Designing a minibinder against a DUF3310 domain-containing protein

The surface this binder covers on its target, a DUF3310 domain-containing protein from Bifidobacteriaceae, is mostly helical, with an adjoining loop. It offers aromatic and aliphatic side chains, along with several lysines and an arginine. The binder is a 67-residue minibinder that meets this surface mainly through its first and third helices.

The target sequence is: MSTPEYYKYDDGETHFECFDISRYYSGDWARVIQYVFRWQKKGGVEDLEKALACAKDARGNGMTPHPIIKSHILRRTINKKLYILWTQDFSNASKVWKNIKMHYDATDEVIDALEEMIRGAK

The starting binder is: MLDDRELESIARDLADWMEEAGEISSGEREARRRALLEVFRDRVASGASDEEFVRYLRELFRRYASR

Predicted starting complex, target first:
Amino acid sequence: MSTPEYYKYDDGETHFECFDISRYYSGDWARVIQYVFRWQKKGGVEDLEKALACAKDARGNGMTPHPIIKSHILRRTINKKLYILWTQDFSNASKVWKNIKMHYDATDEVIDALEEMIRGAK
Amino acid sequence: MLDDRELESIARDLADWMEEAGEISSGEREARRRALLEVFRDRVASGASDEEFVRYLRELFRRYASR
């Protein structure tokens, strides 16, 4: 098993890895997903600050948080995982996951959610 | 917390997953989407807390997401 534990999701019924989502996004948004996915198990608030920096860089370059694939079937599979992450824990990154899933032109909403999480973690 | 556009997006996705799972036909998908949306709107209007509503949605998502 080569994937680090902090990149695994497992609730006894649903199993996937962060890369099952993040590999289908642009570089900055892939990093946002990866930093937010792992922050509680690895980097803490530092990972959230890295995610925020990536989201701001994406905004400055006009990149929105949506998958760079055209497969409707793959998008449904990614969306299922994002829905699970959104609804797992209200006190965690749920606003980030909701906005990435619901509004793939919602860069400002993701930035706002990250800033809120950083304030709550300090 | 959830606005009406977000409820519409959820209803659409669930109806799509129900069709994918074989619970409904393609001809039934739009009717199911509307029925789901009405249920969601009624739960929000009846004062369900955001936490209660998201928990309810999680059970629906897990049913289809793990298949």
């Amino acid at each position: 098993m080569s994937t680090p534990e902090y990149y695994k999701y497992d609730d006894g019924e649903t199993h996937f890895e962060c890369f099952d989502i993040s590999r289908y996004y642009s570089g900055d948004w892939a990093r946002v997903i990866q930093y937010v996915f792992r922050w509680q198990k690895k980097g803490g608030v530092e990972d959230l600050e890295k995610a925020l920096a990536c989201a701001k860089d994406a905004r400055g370059n006009g990149m929105t948080p949506h998958p760079i694939i055209k497969s409707h079937i793959l998008r449904r599979t990614i969306n299922k995982k994002l829905y699970i992450l959104w609804t797992q824990d209200f006190s965690n990154a749920s606003k980030v996951w909701k906005n990435i899933k619901m509004h793939y032109d919602a860069t400002d909403e993701v930035i706002d959610a990250l800033e809120e999480m950083i304030r709550g973690a300090k | 917390m959830l606005d009406d556009r977000e409820l519409e997006s959820i209803a659409r996705d669930l109806a799509d997953w129900m069709e994918e799972a074989g619970e409904i036909s393609s001809g039934e998908r739009e009717a199911r989407r509307r029925a789901l949306l009405e249920v969601f709107r009624d739960r929000v209007a009846s004062g369900a807390s955001d936490e209660e509503f998201v928990r309810y949605l999680r059970e629906l998502f897990r049913r289809y997401a793990s298949r």

All structures and changes in binding here are computed predictions, with no measurement to confirm them. Each mutant is compared with the baseline, meaning the best design up to that point, and substitutions are always in the binder.

What happens when E6→D shortens an acidic side chain in the first helix? The substitution is predicted to be advantageous. Glutamate forms a salt bridge with target K98, rests against target M102 and H103, and hydrogen bonds to that histidine. Aspartate keeps the bridge and bonds to target Y104 instead. Nearby, binder R5 gains contacts with target Y104 and E109, although binder D13 loses its bridge to target K101. The shorter acid may let the helix settle better against the loop. D6 joins the baseline.

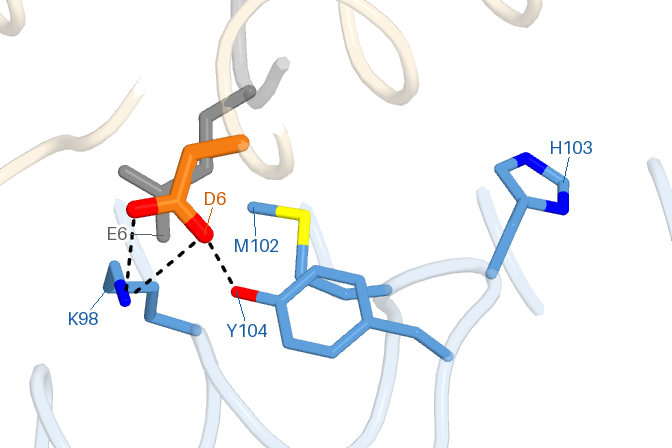
E6→D is shown with the old side chain in gray, the new one in orange, and target K98, M102, H103 and Y104 in blue. In every panel, a dashed line is a polar contact in that particular model; the text goes by what most predictions agree on, which may be fewer bonds.

How does a charge reversal in the third helix, R62→E, fare? It is predicted to be strongly damaging. The arginine makes a salt bridge with target E13, whereas the glutamate finds no lasting partner. Replacing attraction with likely repulsion is a reasonable explanation, though contacts also shift around binder R5 and D6. The baseline keeps R62.

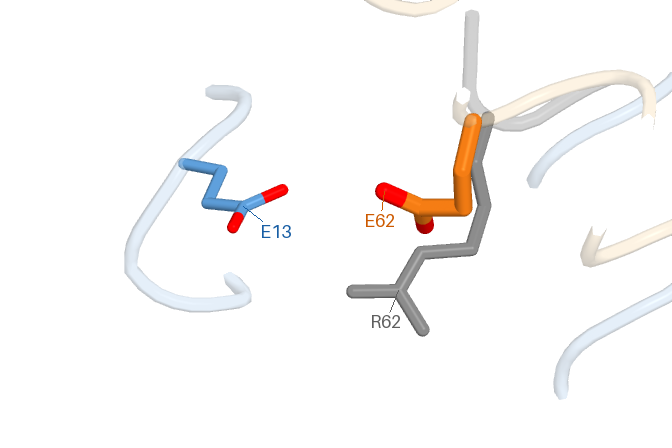
R62→E is shown with target E13.

What about R29→Q, in the second helix? This one is predicted to be tolerated, with essentially no change. Neither side chain keeps in contact with the target, which probably explains why removing the charge matters so little. It is not carried forward.

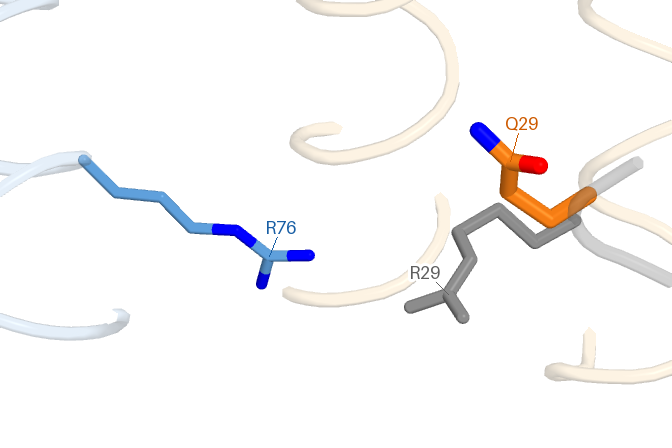
R29→Q appears with target R76.

Suppose A65→D places an acid near the end of the third helix: what follows? The mutant is predicted to be damaging. Alanine nestles against target K80 and I84, while aspartate retains only I84 and forms no salt bridge with the lysine. This spot seems to suit a small nonpolar group, perhaps because a carboxylate is costly to shield from water. A65 stays.

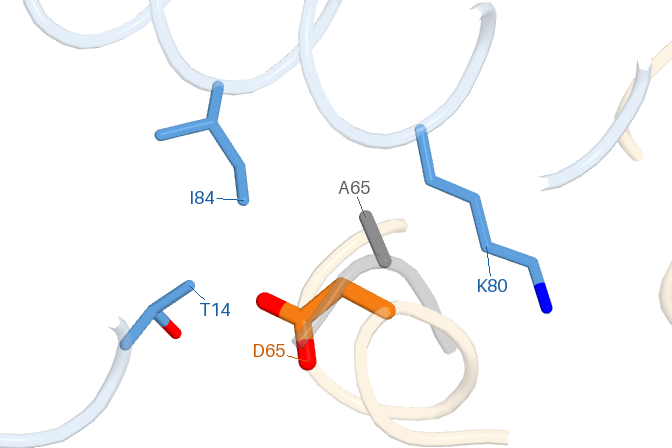
A65→D is drawn with target T14, K80 and I84.

What does E51→R, another charge reversal, do? The prediction is that it is damaging, so E51 remains. In the current baseline the glutamate has no persistent target contact, and the arginine gains none. The contacts do not explain this result.

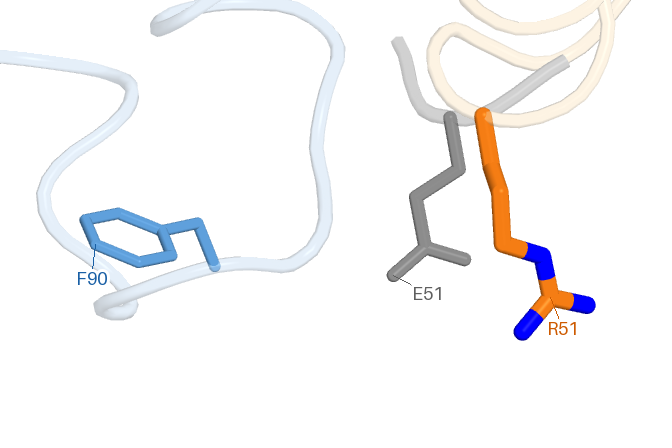
E51→R is shown with target F90.

What comes of removing a large aromatic group with W17→A? The substitution is predicted to be tolerated, leaving the design about level. The tryptophan's packing against target K80 and Y83 disappears, but binder D16 now touches target R76, and binder E19 forms a salt bridge with it. These gains may offset the loss. With no net improvement, the baseline retains W17.

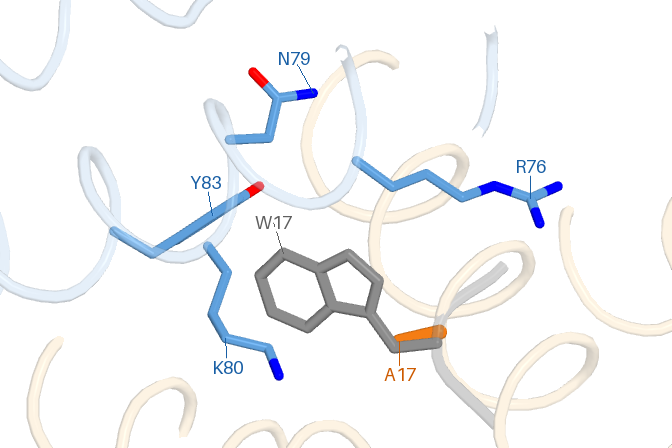
W17→A appears with target R76, N79, K80 and Y83.

How does the pair D13→E + L36→M perform? Together they are predicted to be strongly damaging. Binder position 36 has no steady target contact in either form. At binder position 13, glutamate preserves the hydrogen bonds to target N79, Y83 and H103 and even adds a salt bridge to target K101. The contacts offer no clear reason for the decline, and this mutant cannot separate the two substitutions. Both are dropped.

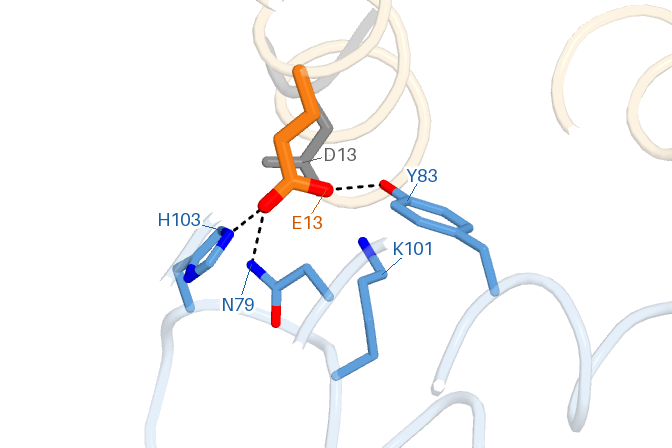
D13→E is drawn with target N79, Y83, K101 and H103.

And if R5→E reverses a charge early in the first helix? A strongly damaging effect is predicted. Glutamate still lies against target Y104, but it cannot replace the arginine's salt bridge to target E109, and binder D13 also loses hold of target H103. Touching the tyrosine appears insufficient without the charge pair. R5 is retained.

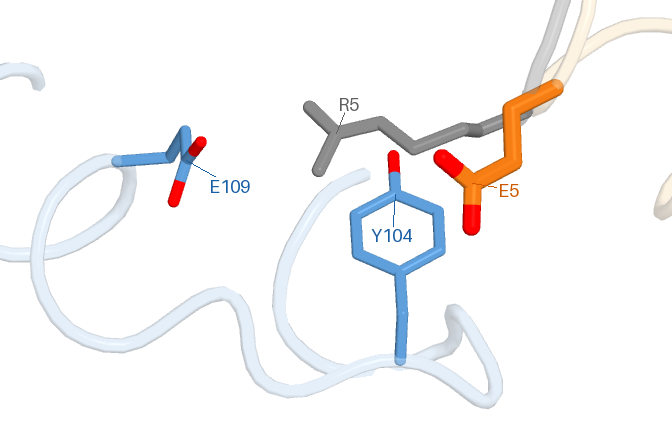
R5→E is shown with target Y104 and E109.

What should we expect from D13→T + R58→N, which alters both contacting helices? This mutant is predicted to be severely damaging. In the baseline, binder D13 hydrogen bonds to target N79, Y83 and H103, while binder R58 lies against target T87 and Q88 and bonds to the latter. The mutant cannot be placed reliably on the target, so there are no new contacts to interpret and neither substitution can be singled out. The baseline stands.

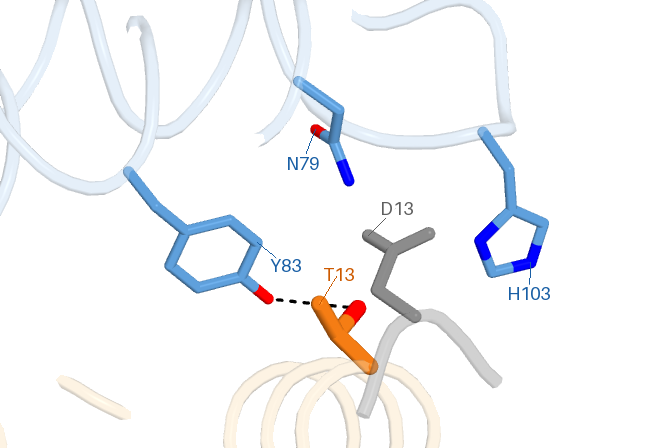
D13→T appears with target N79, Y83 and H103.

Where do two conservative hydrophobic substitutions, L2→I + I10→V, take us? They are predicted to be strongly advantageous. At binder position 2, leucine rests on target W86, which isoleucine only grazes. At position 10, valine keeps the contacts with target Y83 and W86. Elsewhere, binder D13 regains its bridge to target K101, and binder D6 and W17 add packing against target Y104 and N79, respectively. Less bulk against the aromatic surface may seat the helix better, but the credit belongs to the pair. Both enter the baseline.

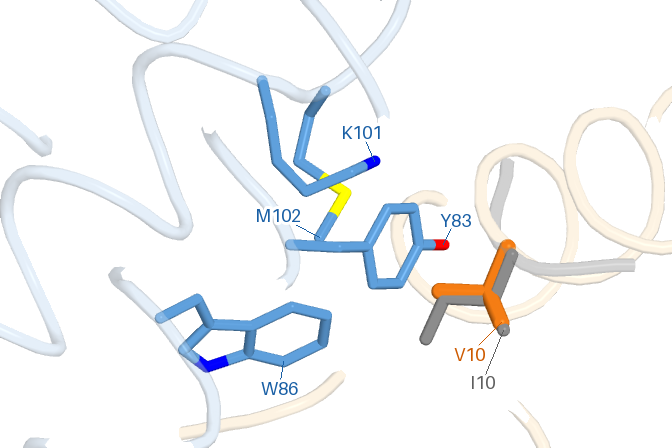
I10→V is drawn with target Y83, W86, K101 and M102.

How does this baseline respond to W17→Q? The substitution is predicted to be strongly damaging. Tryptophan here spans target R76, N79, K80 and Y83. Glutamine reaches only K80, and binder E20 loses its salt bridge to target R76. Since alanine is tolerated in the earlier baseline, the ring cannot be called indispensable. The difference may lie in the changed background, or in the lack of compensating contacts with glutamine. W17 stays.

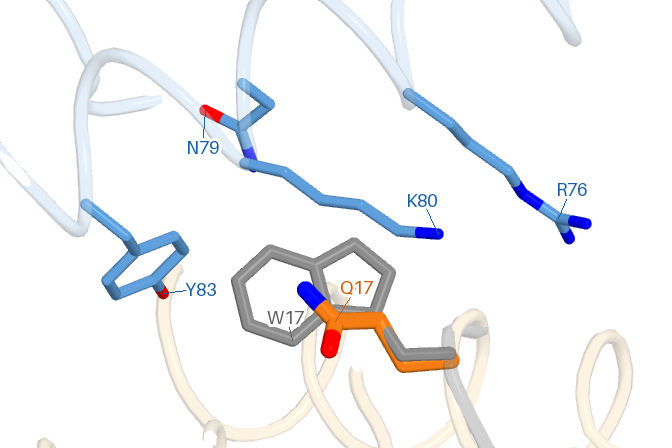
W17→Q is shown with target R76, N79, K80 and Y83.

What does an aromatic side chain bring in R5→W? It is predicted to be highly damaging. Tryptophan leans on target Y104, as arginine does, but the salt bridge with target E109 is gone. An acid and an aromatic both keep the packing and both fare poorly, which suggests that the positive charge is what counts. The baseline is unchanged.

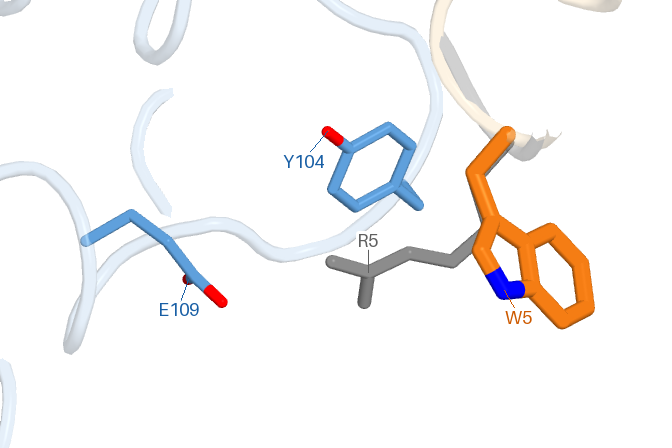
R5→W appears with target Y104 and E109.

What happens when F61→V trades a ring for a small branched side chain? The exchange is predicted to be advantageous. Phenylalanine contacts only target Y83 in this baseline, whereas valine contacts both Y83 and I84. Binder L57 also reaches target T87, and binder A65 meets target K80, although the first helix gives up a little packing. The smaller residue plausibly lets the third helix fit more closely. V61 is carried forward.

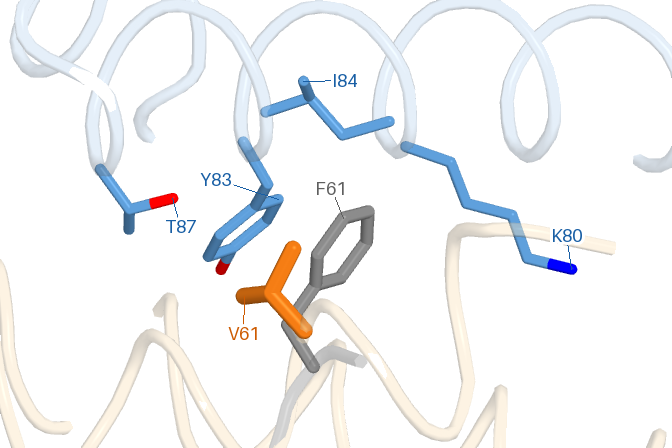
F61→V is drawn with target K80, Y83, I84 and T87.

What is the effect of trimming another third-helix residue, with R58→A? It is predicted to be tolerated, with no appreciable change. The arginine's hydrogen bond to the backbone of target T87 is lost, yet alanine still sits against that threonine. The bond therefore seems to contribute little overall. The baseline keeps R58.

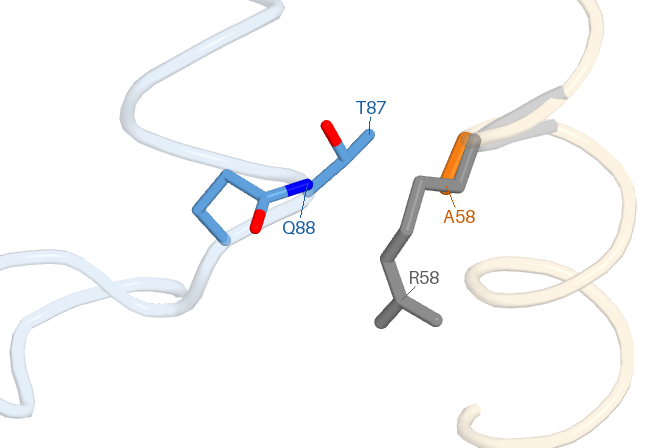
R58→A is shown with target T87 and Q88.

And R58→I, at the same position? Here the prediction is strongly damaging. Isoleucine loses the hydrogen bond and scarcely reaches target T87. Binder D6, S9 and L57 also lose packing against target Y104, M102 and Y83, respectively. Given the alanine result, loss of charge is an unlikely explanation. A bulky side chain branching close to the backbone may instead disturb how the binder sits. It is not adopted.

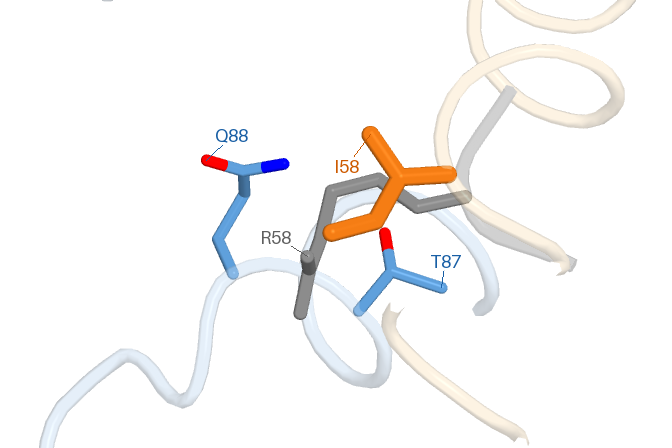
R58→I appears with target T87 and Q88.

What does D13→E do on its own? It is predicted to be damaging. Glutamate keeps the hydrogen bonds to target N79 and H103, but gives up the bond to target Y83 and the bridge to target K101. Binder D16 also loses its bridge to target R76. The extra methylene may fit this polar network poorly, although glutamate preserves those bonds at position 13 in the earlier double mutant. Because the baselines differ, we cannot assign that mutant's larger decline to L36→M. D13 remains.

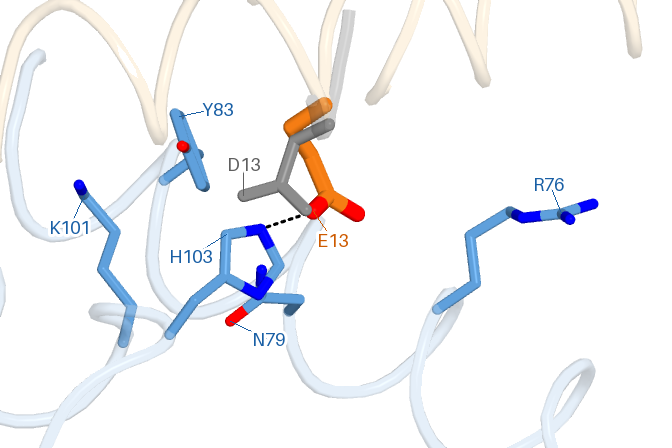
D13→E is drawn with target R76, N79, Y83, K101 and H103.

How do two new rings, D13→H + R58→Y, fare? The combination is predicted to be strongly damaging. Histidine still bonds to target N79 and Y83 but loses target H103 and K101. Tyrosine exchanges the backbone bond to target T87 for a bond to target D11, and spreads over target I84, T87 and Q88. Meanwhile, binder R5 loses its bridge to target E109. The lost charge pairs may outweigh the added packing, though neither substitution is isolated. Neither is kept.

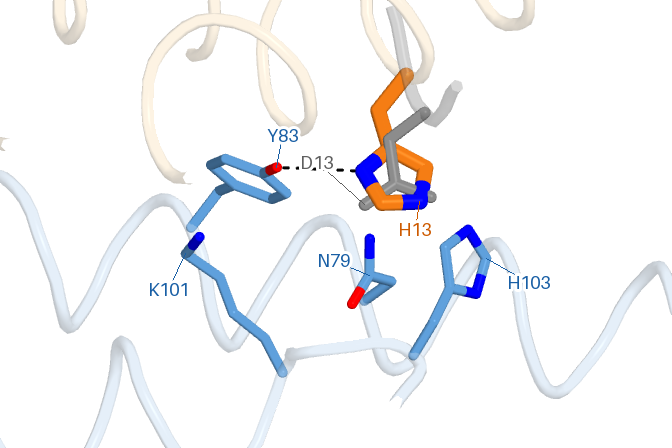
D13→H is shown with target N79, Y83, K101 and H103.

What results from S9→R + A65→S? This pair is predicted to be damaging. Arginine retains the serine's packing against target M102 and H103, but its hydrogen bond goes to the backbone of target K101 instead of H103. Binder D6 and D13 lose their bonds to target Y104 and H103, respectively. Binder S65 touches target K80 and I84 just as alanine does. Either a disturbed loop network or added polarity at position 65 could be responsible, and both substitutions are left behind.

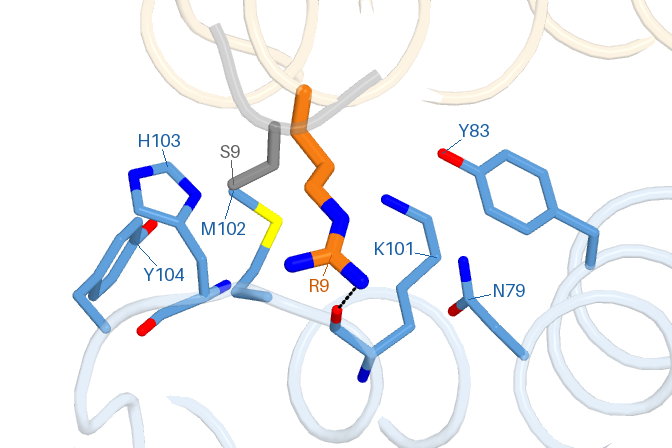
S9→R appears with target N79, Y83, K101, M102, H103 and Y104.

The best design overall carries L2→I + E6→D + I10→V + F61→V. Its interface is modelled with confidence, and the combination is predicted to be strongly advantageous relative to the start.

Its sequence is: MIDDRDLESVARDLADWMEEAGEISSGEREARRRALLEVFRDRVASGASDEEFVRYLRELVRRYASR

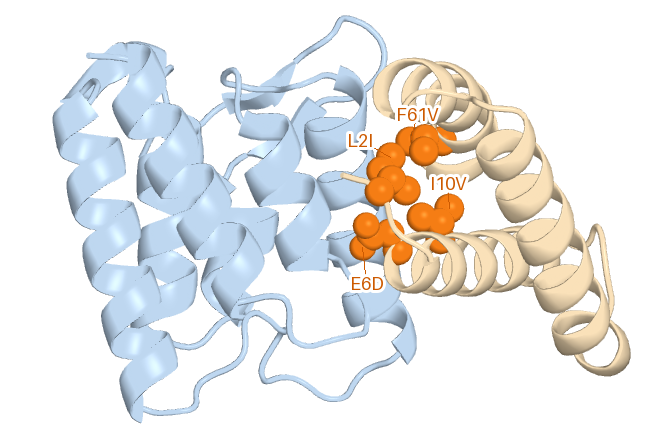
The whole final complex is shown with the target in pale blue, the binder in pale orange, and side chains that differ from the start as orange spheres.

What, then, does this target want from a binder? Along the first helix, the predictions favor a closely fitted polar network. That means arginine at binder position 5 for target E109, aspartate at 6 for target K98 and Y104, and aspartate at 13 for target N79, Y83, K101 and H103. In the best model, binder S9 bonds to the target loop's backbone, while binder D16 and E20 meet the basic patch of target R76 and K80, where binder W17 also lies.

Against target Y83, I84, W86 and T87, the predictions favor modest nonpolar side chains: valine at binder position 61, alanine at 65, and valine at 10 in company with isoleucine at 2. Position 58 accepts arginine or alanine. They disfavor charge reversals at binder positions 5, 51 and 62, tryptophan at 5, a longer acid at 13, glutamine at 17, isoleucine at 58 and aspartate at 65. On this surface, predicted binding seems to gain more from matching side-chain length and charge than from adding bulk.